Substitutions in a minibinder against a Streptomyces Dabb family protein

Target, a Dabb family protein from an unclassified Streptomyces: MTRWVALLPADNTEAYSKAATGPGVVSGSAAADLPGSFGGTGATWDVSAERTPAGIAAAAGLPEPLDTVALAPVRGRCVPLLGPRVKRTLLLAVRPGTPSALVRRLEADLIAMPDHISIIRSWSLSRVAQTHTTSRWTHVWEQEYADVQGLTGEYLGHPFHWTCVDRWFDGEIPTAGIVEPRLVHVFRWSRRPVLVPL

Starting minibinder: MSKPEKLAQLQKENIKEIEKLLKENDEEIYDITKPMMLGSKIMFNPVKLTKKELERRLKFLKNNAKLFEIFKKMLQ

Predicted complex (target, then binder):
């Protein structure tokens, strides 16, 4: 059973959500990316299945996603929200050739964020698996929030974020700026939890 | 001044701006500018907030100065 993140055009998301049914599919939901998202394609489809998102879409007569990554979980935590939530997805690429010890330090700092930033509810850090993807993404950093202000105001504006974490993304810091500047930073409403127990 | 120190100072200025808005006005929607770090840059994002959202932001910003000093030490 694999979790997938797929990037879609903004239209017809309900059809993709409905298509994520049947044998070998646990769940799937899609919605248009909210204002403030950048680097995506208009909508995000979160799928838990043994089949690829492209295969699920094809069986339903839908165009295949514009980009797709398979997730290999590193660490996560499920903190249930009872109502609708904002699901945030960050796709990022660590520069090729970065020493693994340095990559593990980036991962540790990301994993530490929920301990310092209580507005984060459920969260998951994954490495990108090498199956059924042509993208160069190396990691997927995911969270759920009760509302948009929790993400765009409080997570992004938290001192731990911009002191301890943002340095990994800053190309002006040679010993720390290991993340390539192109990112997919997308967030959308979800009626049901996307992040569930590992 | 480092980018984190610059951002911390901008957030303190944002506190003063918000306190003034709430004291002098009673609006449904407030326009403010949020300083934030995006990639390697400090950006200024205009936002529209309800009064409740603005009060929530003020509380958040007031706590940030103490948190900044803690996390700055962690980088040493």
């Amino acid at each position: 059973m694999t979790r997938w993140v797929a990037l879609l055009p903004a239209d017809n998301t309900e059809a993709y959500s409905k298509a994520a049914t049947g044998p070998g599919v646990v769940s799937g939901s899609a919605a248009a990316d909210l204002p403030g998202s950048f680097g995506g394609t208009g909508a995000t489809w979160d799928v838990s299945a043994e089949r690829t998102p492209a295969g699920i879409a094809a069986a339903a007569g839908l165009p295949e996603p514009l980009d797709t990554v398979a997730l290999a979980p590193v660490r996560g935590r499920c903190v249930p929200l009872l109502g609708p939530r904002v699901k945030r997805t960050l796709l990022l690429a660590v520069r090729p050739g970065t020493p693994s010890a340095l990559v593990r330090r980036l991962e540790a700092d990301l994993i530490a964020m929920p301990d310092h930033i209580s507005i984060i509810r459920s969260w998951s850090l994954s490495r990108v698996a090498q199956t059924h993807t042509t993208s160069r993404w190396t990691h997927v950093w995911e969270q759920e929030y009760a509302d948009v202000q929790g993400l765009t105001g409080e997570y992004l504006g938290h001192p731990f974020h911009w002191t301890c974490v943002d340095r990994w993304f800053d190309g002006e810091i040679p010993t720390a700026g290991i993340v390539e500047p192109r990112l997919v930073h997308v967030f959308r409403w979800s009626r049901r939890p996307v992040l569930v127990p590992l | 001044m480092s980018k984190p120190e610059k951002l911390a100072q901008l957030q303190k200025e944002n506190i003063k701006e918000i306190e003034k808005l709430l004291k002098e006005n009673d609006e449904e929607i407030y326009d403010i500018t949020k300083p934030m770090m995006l990639g390697s840059k400090i950006m200024f994002n205009p936002v529209k907030l309800t009064k409740k959202e603005l009060e929530r932001r003020l509380k958040f910003l007031k706590n940030n100065a103490k948190l900044f000093e803690i996390f700055k030490k962690m980088l040493q």

The site is largely helical. The binder's first helix lies against target Trp162 and reaches the acidic Asp170 and Glu172, its first strand runs past Leu156, and its second helix covers Pro159, Phe160 and Thr163. The binder has 76 residues, so higher numbers always belong to the target. All structures and binding outcomes here are computed, not measured. The starting design is the current lead until a variant improves on it.

1. Problem: If L7S+F68G is made, does binding suffer? Solution: Yes, predicted binding suffers greatly. Binder Ser7 still touches Trp162, but Gly68 hardly reaches the Trp162 and Thr163 surface that Phe68 covers, and the binder sits differently. Lost hydrophobic bulk is a likely cause, though neither substitution is tested alone.

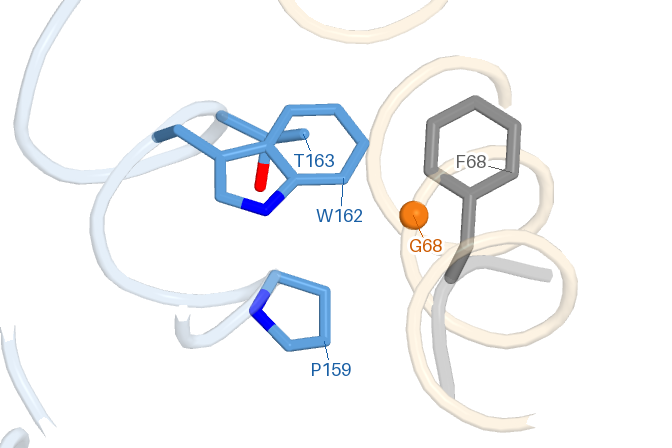
F68G beside target Pro159, Trp162 and Thr163, with the old side chain gray, the new orange and target residues blue. Only one of the repeated predictions is pictured each time, with dashes for its possible hydrogen bonds; the text goes by what most predictions agree on, which may be fewer bonds.

2. Problem: What is the binding consequence of M36I? Solution: Reduced binding is predicted. Either side chain at this binder strand position rests on Leu156, while binder Pro4 loses its contact with Thr163. These contacts do not clearly explain the decline.

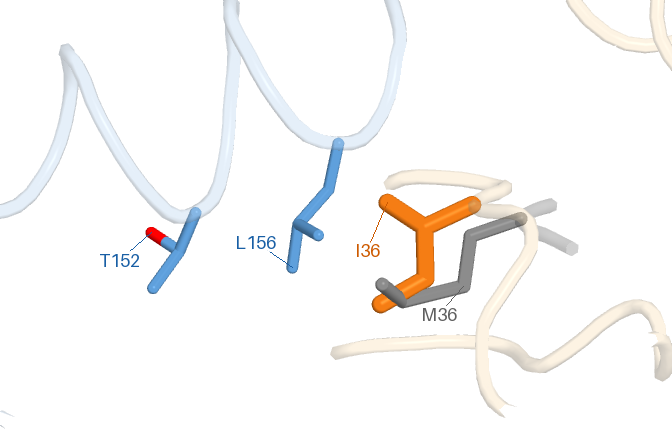
M36I with target Thr152 and Leu156.

3. Problem: Before F60Y goes on an order sheet, does it hurt binding? Solution: No, it is predicted to help. In the binder's second helix, Phe60 lies against Glu154, Gly157 and His158. Tyr60 keeps the Glu154 packing and hydrogen-bonds to the backbone of these residues. The added hydroxyl plausibly satisfies exposed backbone groups, outweighing the lost salt bridge between binder Arg56 and Glu154. This variant becomes the current lead.

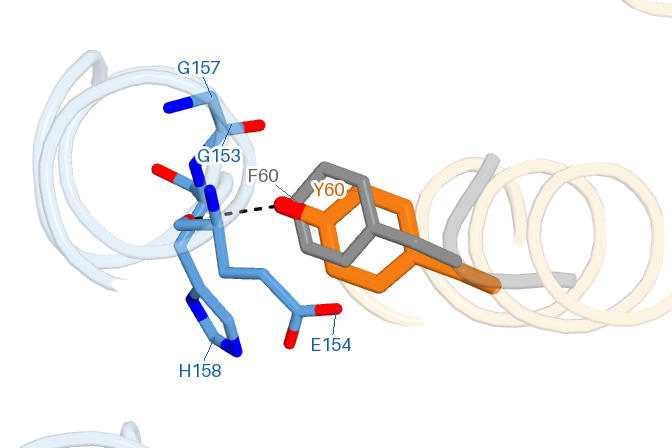
F60Y with target Gly153, Glu154, Gly157 and His158.

4. Problem: What is the verdict on M36G: tighter, looser or the same? Solution: Much looser, by prediction. Binder Met36 rests on Thr152 and Leu156, whereas Gly36 makes no lasting contact, and binder Ser40 and Arg57 lose hydrogen bonds. Glycine removes the packing and may also make the strand too flexible.

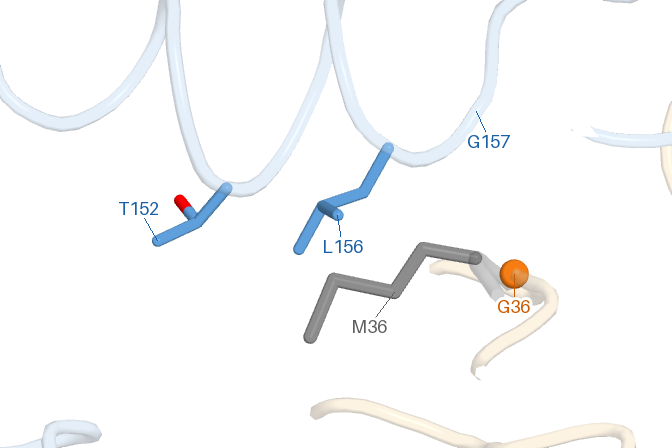
M36G with target Thr152, Leu156 and Gly157.

5. Problem: If P4V+M37I is made, does binding suffer? Solution: Yes, severely in the model. In the current lead, Pro4 and Met37 both touch Trp162, and Met37 pairs its backbone with that of Leu156. The variant cannot be placed reliably, so its contacts are unknown, and neither substitution can be singled out.

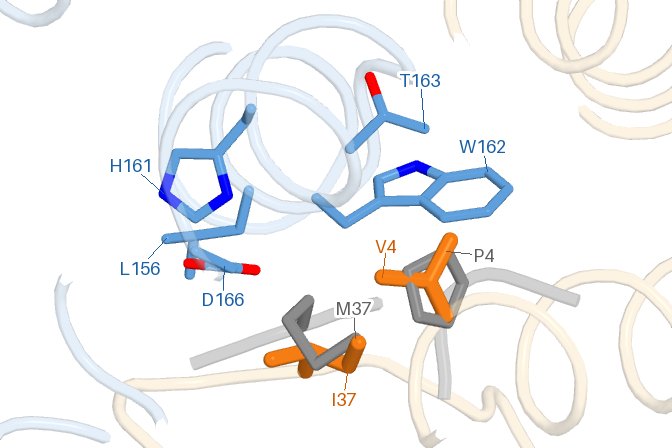
P4V+M37I with target Leu156, Trp162, Thr163 and Asp166.

6. Problem: What does P4R+Y60Q mean for binding? Solution: Greatly reduced binding is expected. Binder Arg4 keeps contact with Trp162, bonds to its backbone and gains a salt bridge with Asp170. Binder Gln60 still touches Glu154 but lacks the tyrosine's hydrogen bonds. That loss may outweigh the gains, although the two effects cannot be separated.

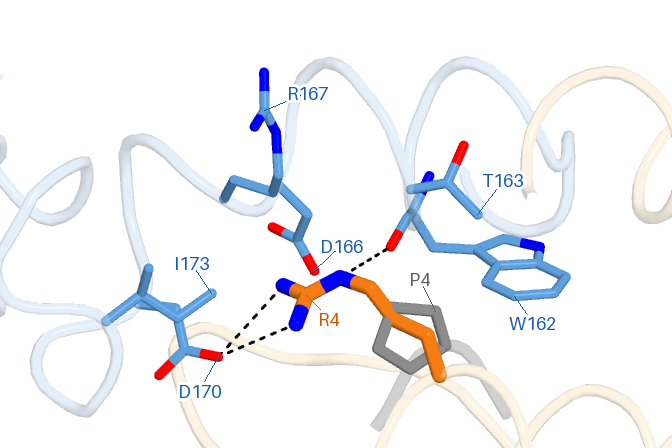
P4R with target Trp162, Thr163 and Asp170.

7. Problem: Before F71E is ordered, does it hurt binding? Solution: Yes, computed binding falls sharply. Binder Phe71, in the second helix, lies against His116, Pro159, Phe160 and Cys164. With glutamate, no dependable binding arrangement emerges, probably because this largely nonpolar patch offers little compensation for burying a charge.

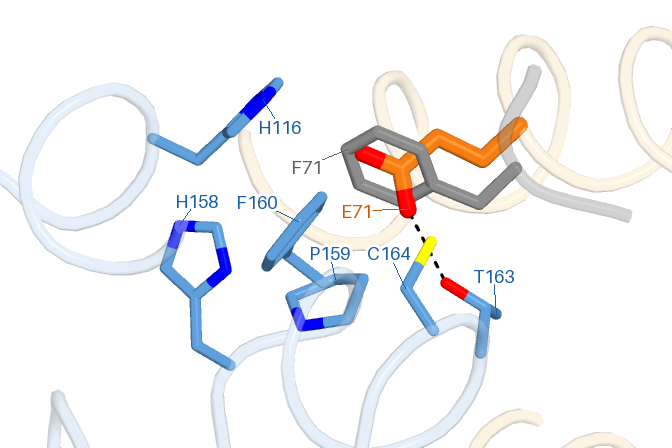
F71E with target His116, Pro159, Phe160 and Cys164.

8. Problem: Is binding tighter, looser or the same with A8G? Solution: Far looser, as modelled. Binder Ala8 touches Trp162, and the glycine variant has no trustworthy placement. Alanine's methyl group may matter both for packing and for keeping the first helix folded.

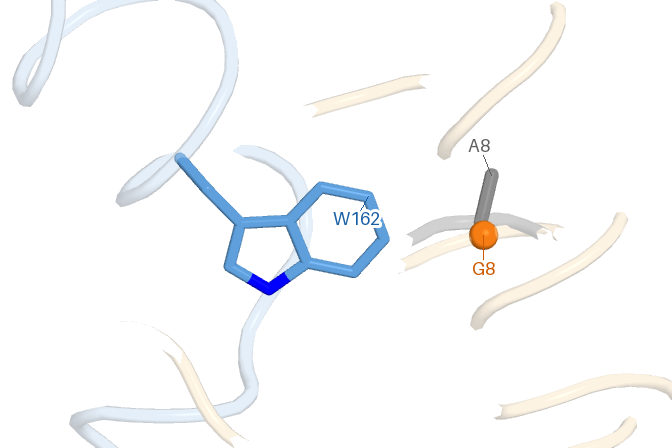
A8G with target Trp162.

9. Problem: If F71Y is made, does binding suffer? Solution: No, it is predicted to hold about steady. Binder Tyr71 keeps the aromatic packing, also touches His158 and Thr163, and hydrogen-bonds to His116. Contacts lost at binder Gln11, Lys34 and Met36 may offset these gains. The current lead keeps Phe71.

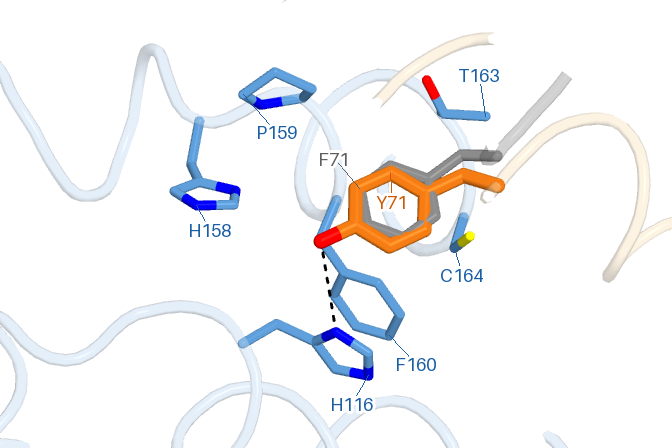
F71Y with target His116, His158, Pro159 and Phe160.

10. Problem: What is the binding consequence of M37R? Solution: A large predicted reduction. Binder Arg37 still lies on Trp162 and Asp166 and adds a salt bridge with Asp170, but the backbone pairing with Leu156 disappears, as does binder Leu38's contact with His185. Accommodating arginine may pull the strand out of position.

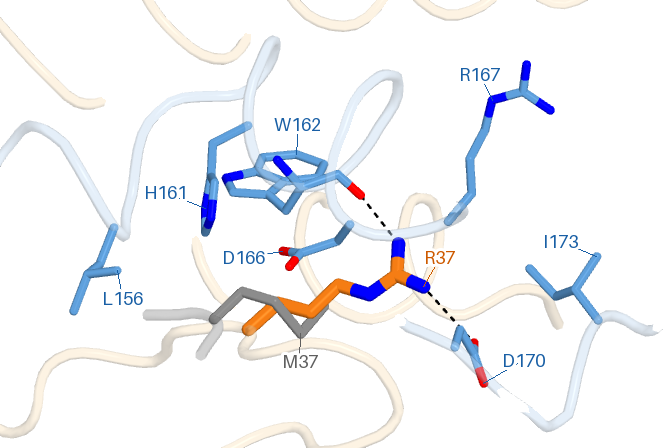
M37R with target Leu156, Trp162, Asp166 and Asp170.

11. Problem: Before N64M goes on an order sheet, does it hurt binding? Solution: Yes, a steep loss is predicted. Binder Asn64, in the second helix, hydrogen-bonds to the Gly157 backbone and touches Pro159. Methionine's side chain cannot donate that bond, which may be why the variant's position is uncertain.

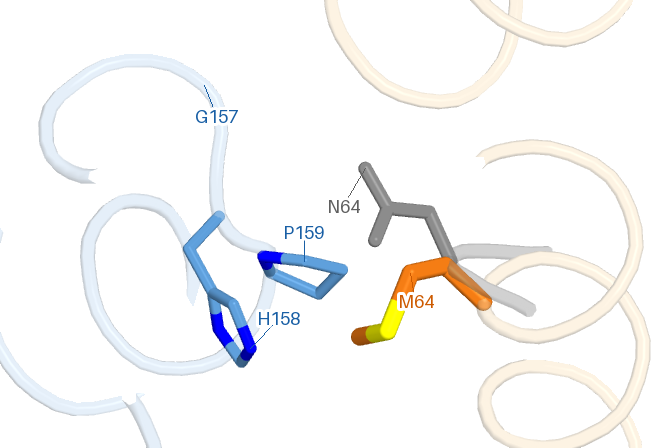
N64M laid onto the earlier design's pose, with target Gly157, His158 and Pro159.

12. Problem: What is the verdict on M37A: tighter, looser or the same? Solution: Much looser in the model. Binder Ala37 keeps the backbone bond to Leu156 but no longer reaches Trp162 or Asp166, and binder Lys3 and Ser40 lose contacts with the acidic patch. In this setting, the short side chain apparently leaves a gap.

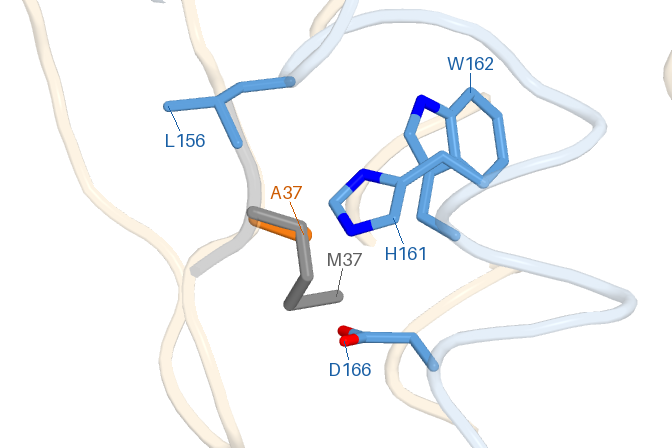
M37A with target Leu156, His161, Trp162 and Asp166.

13. Problem: If Q11I is made, does binding suffer? Solution: Yes, predicted binding suffers badly. The binder's first helix trades Gln11's hydrogen bond to the Gly157 backbone for packing on Trp162, while binder Met36 and Met37 lose contacts with Leu156. Extra nonpolar contact seems a poor replacement for this polar link.

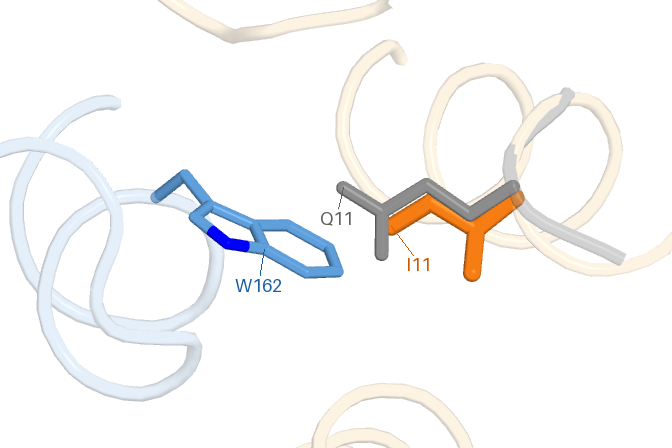
Q11I with target Trp162, the old binder laid onto the new pose.

14. Problem: What does K3E+L7A mean for binding? Solution: Greatly reduced binding is computed. Binder Lys3 forms salt bridges with Asp170 and Glu172, and binder Leu7 rests on Trp162; the variant has no reliable placement. Charge repulsion and lost packing could each contribute.

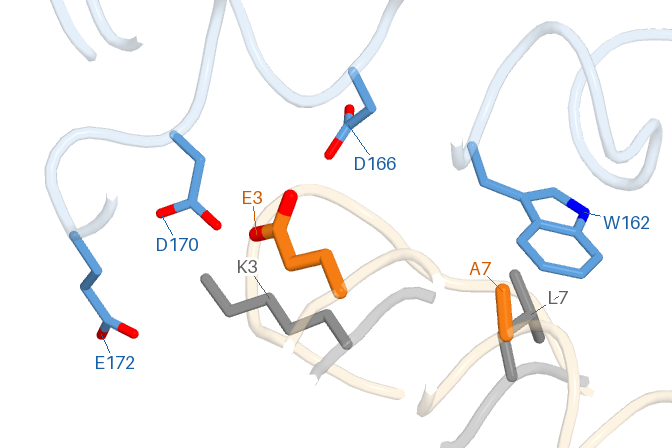
K3E+L7A laid onto the earlier design's pose, with target Trp162, Asp170 and Glu172.

15. Problem: Before S40G is ordered, does it hurt binding? Solution: No, it is expected to help. The binder loop gives up Ser40's side-chain hydrogen bonds to Asp166, Phe169 and Asp170 but keeps its backbone bond to Asp166. The backbones of binder Gly39 and Met37 gain bonds to Asp166 and His161, respectively. Glycine may let the loop settle more comfortably. The current lead now carries F60Y+S40G.

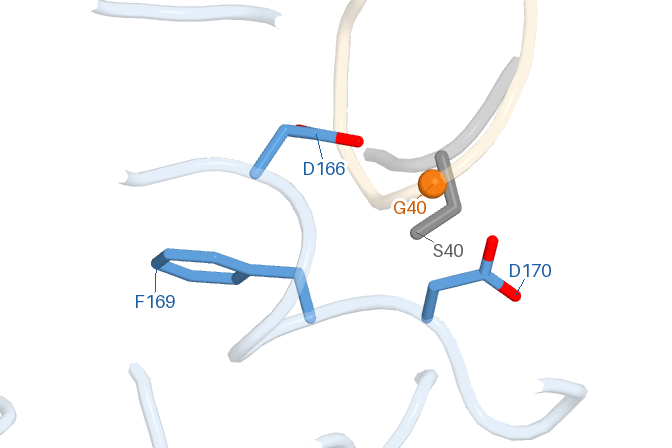
S40G with target Asp166, Phe169 and Asp170.

16. Problem: Is binding tighter, looser or the same with L7M+K34Q? Solution: Tighter, by prediction. Binder Met7 rests on Trp162 as leucine does. On the binder strand, Gln34 preserves the hydrogen bond to Gln149 but leaves Gly153, whose backbone now bonds to binder Tyr60. These small shifts do not reveal which substitution helps. Both join the current lead.

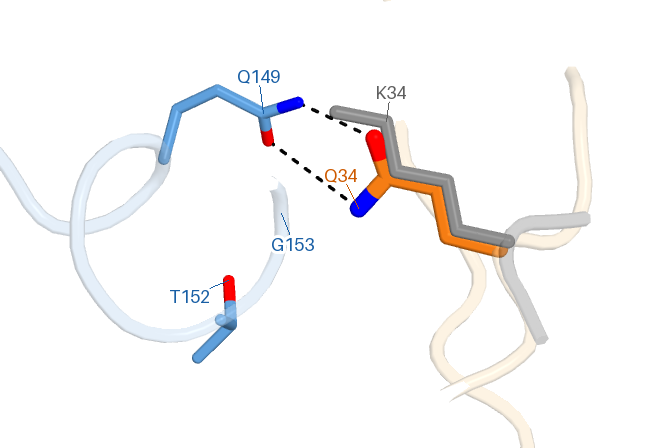
K34Q with target Gln149, Thr152 and Gly153.

17. Problem: If M37A is made in this current lead, does binding suffer? Solution: No, predicted binding holds roughly steady. Unlike in variant 12, binder Ala37 retains contact with Trp162 and Asp166 as well as the Leu156 pairing, though the His161 bond goes. Binder Gln11 also gains packing on Trp162. The intervening substitutions may let the strand fit without a long side chain. The current lead keeps Met37.

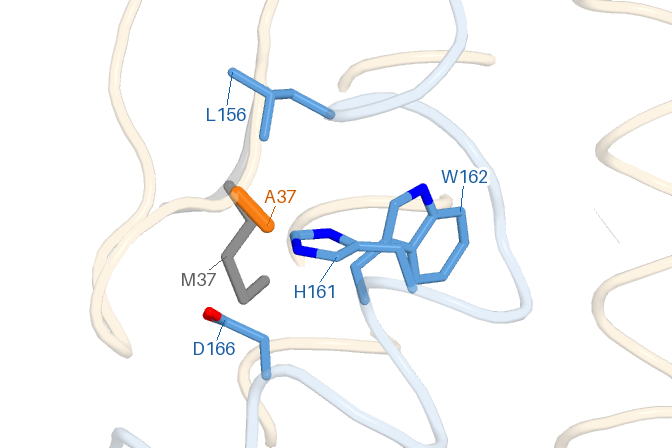
M37A with target Leu156, His161, Trp162 and Asp166.

18. Problem: What is the binding consequence of K3N+R57L? Solution: Reduced binding is predicted. Binder Asn3 only grazes Asp170, losing lysine's salt bridges. In the binder's second helix, Leu57 just brushes Gln149, and the bonds from Arg57 and Tyr60 to the Gly153 backbone disappear. Either substitution could account for the decline.

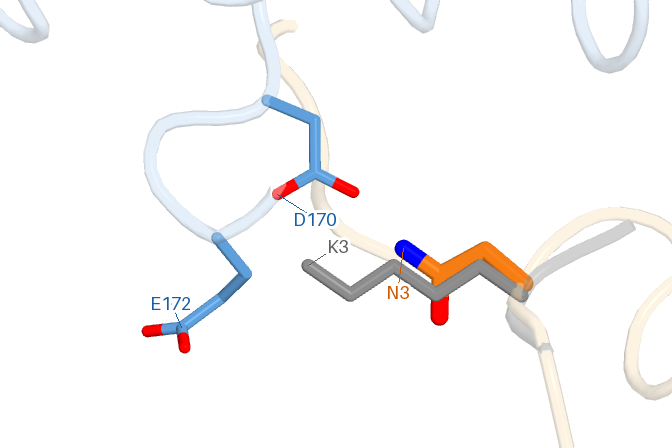
K3N with target Asp170 and Glu172.

The best design carries L7M+K34Q+S40G+F60Y, has a confidently modelled interface, and is predicted to bind far better than the start: MSKPEKMAQLQKENIKEIEKLLKENDEEIYDITQPMMLGGKIMFNPVKLTKKELERRLKYLKNNAKLFEIFKKMLQ

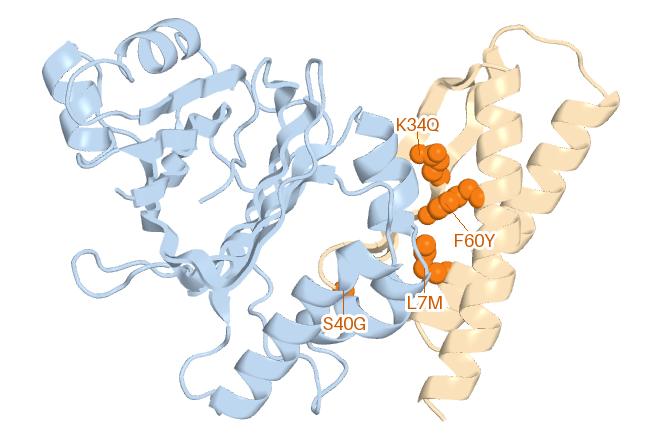
The final complex, with the target pale blue, the binder pale orange and side chains that differ from the start as orange spheres.

The predictions favor nonpolar cover for target Trp162 from binder Pro4, Met7, Ala8 and Phe68, an aromatic ring at binder position 71 over Pro159 and Phe160, and methionine at 36 against Leu156. They also favor hydrogen-bond donors facing the target backbone from Gly153 to His158: binder Gln11, Tyr60, Asn64 and perhaps Arg57. The strand fares best paired with Leu156 and followed by glycine at 40, while the need for methionine at 37 depends on the surrounding sequence. Lysine at 3 appears to suit Asp170 and Glu172, and glutamine at 34 to suit Gln149, though both are tested only in combination. The predictions disfavor glycine at packing positions, glutamate at 71, nonpolar replacements for the donors, and new salt bridges that come at the cost of bonds to the target backbone.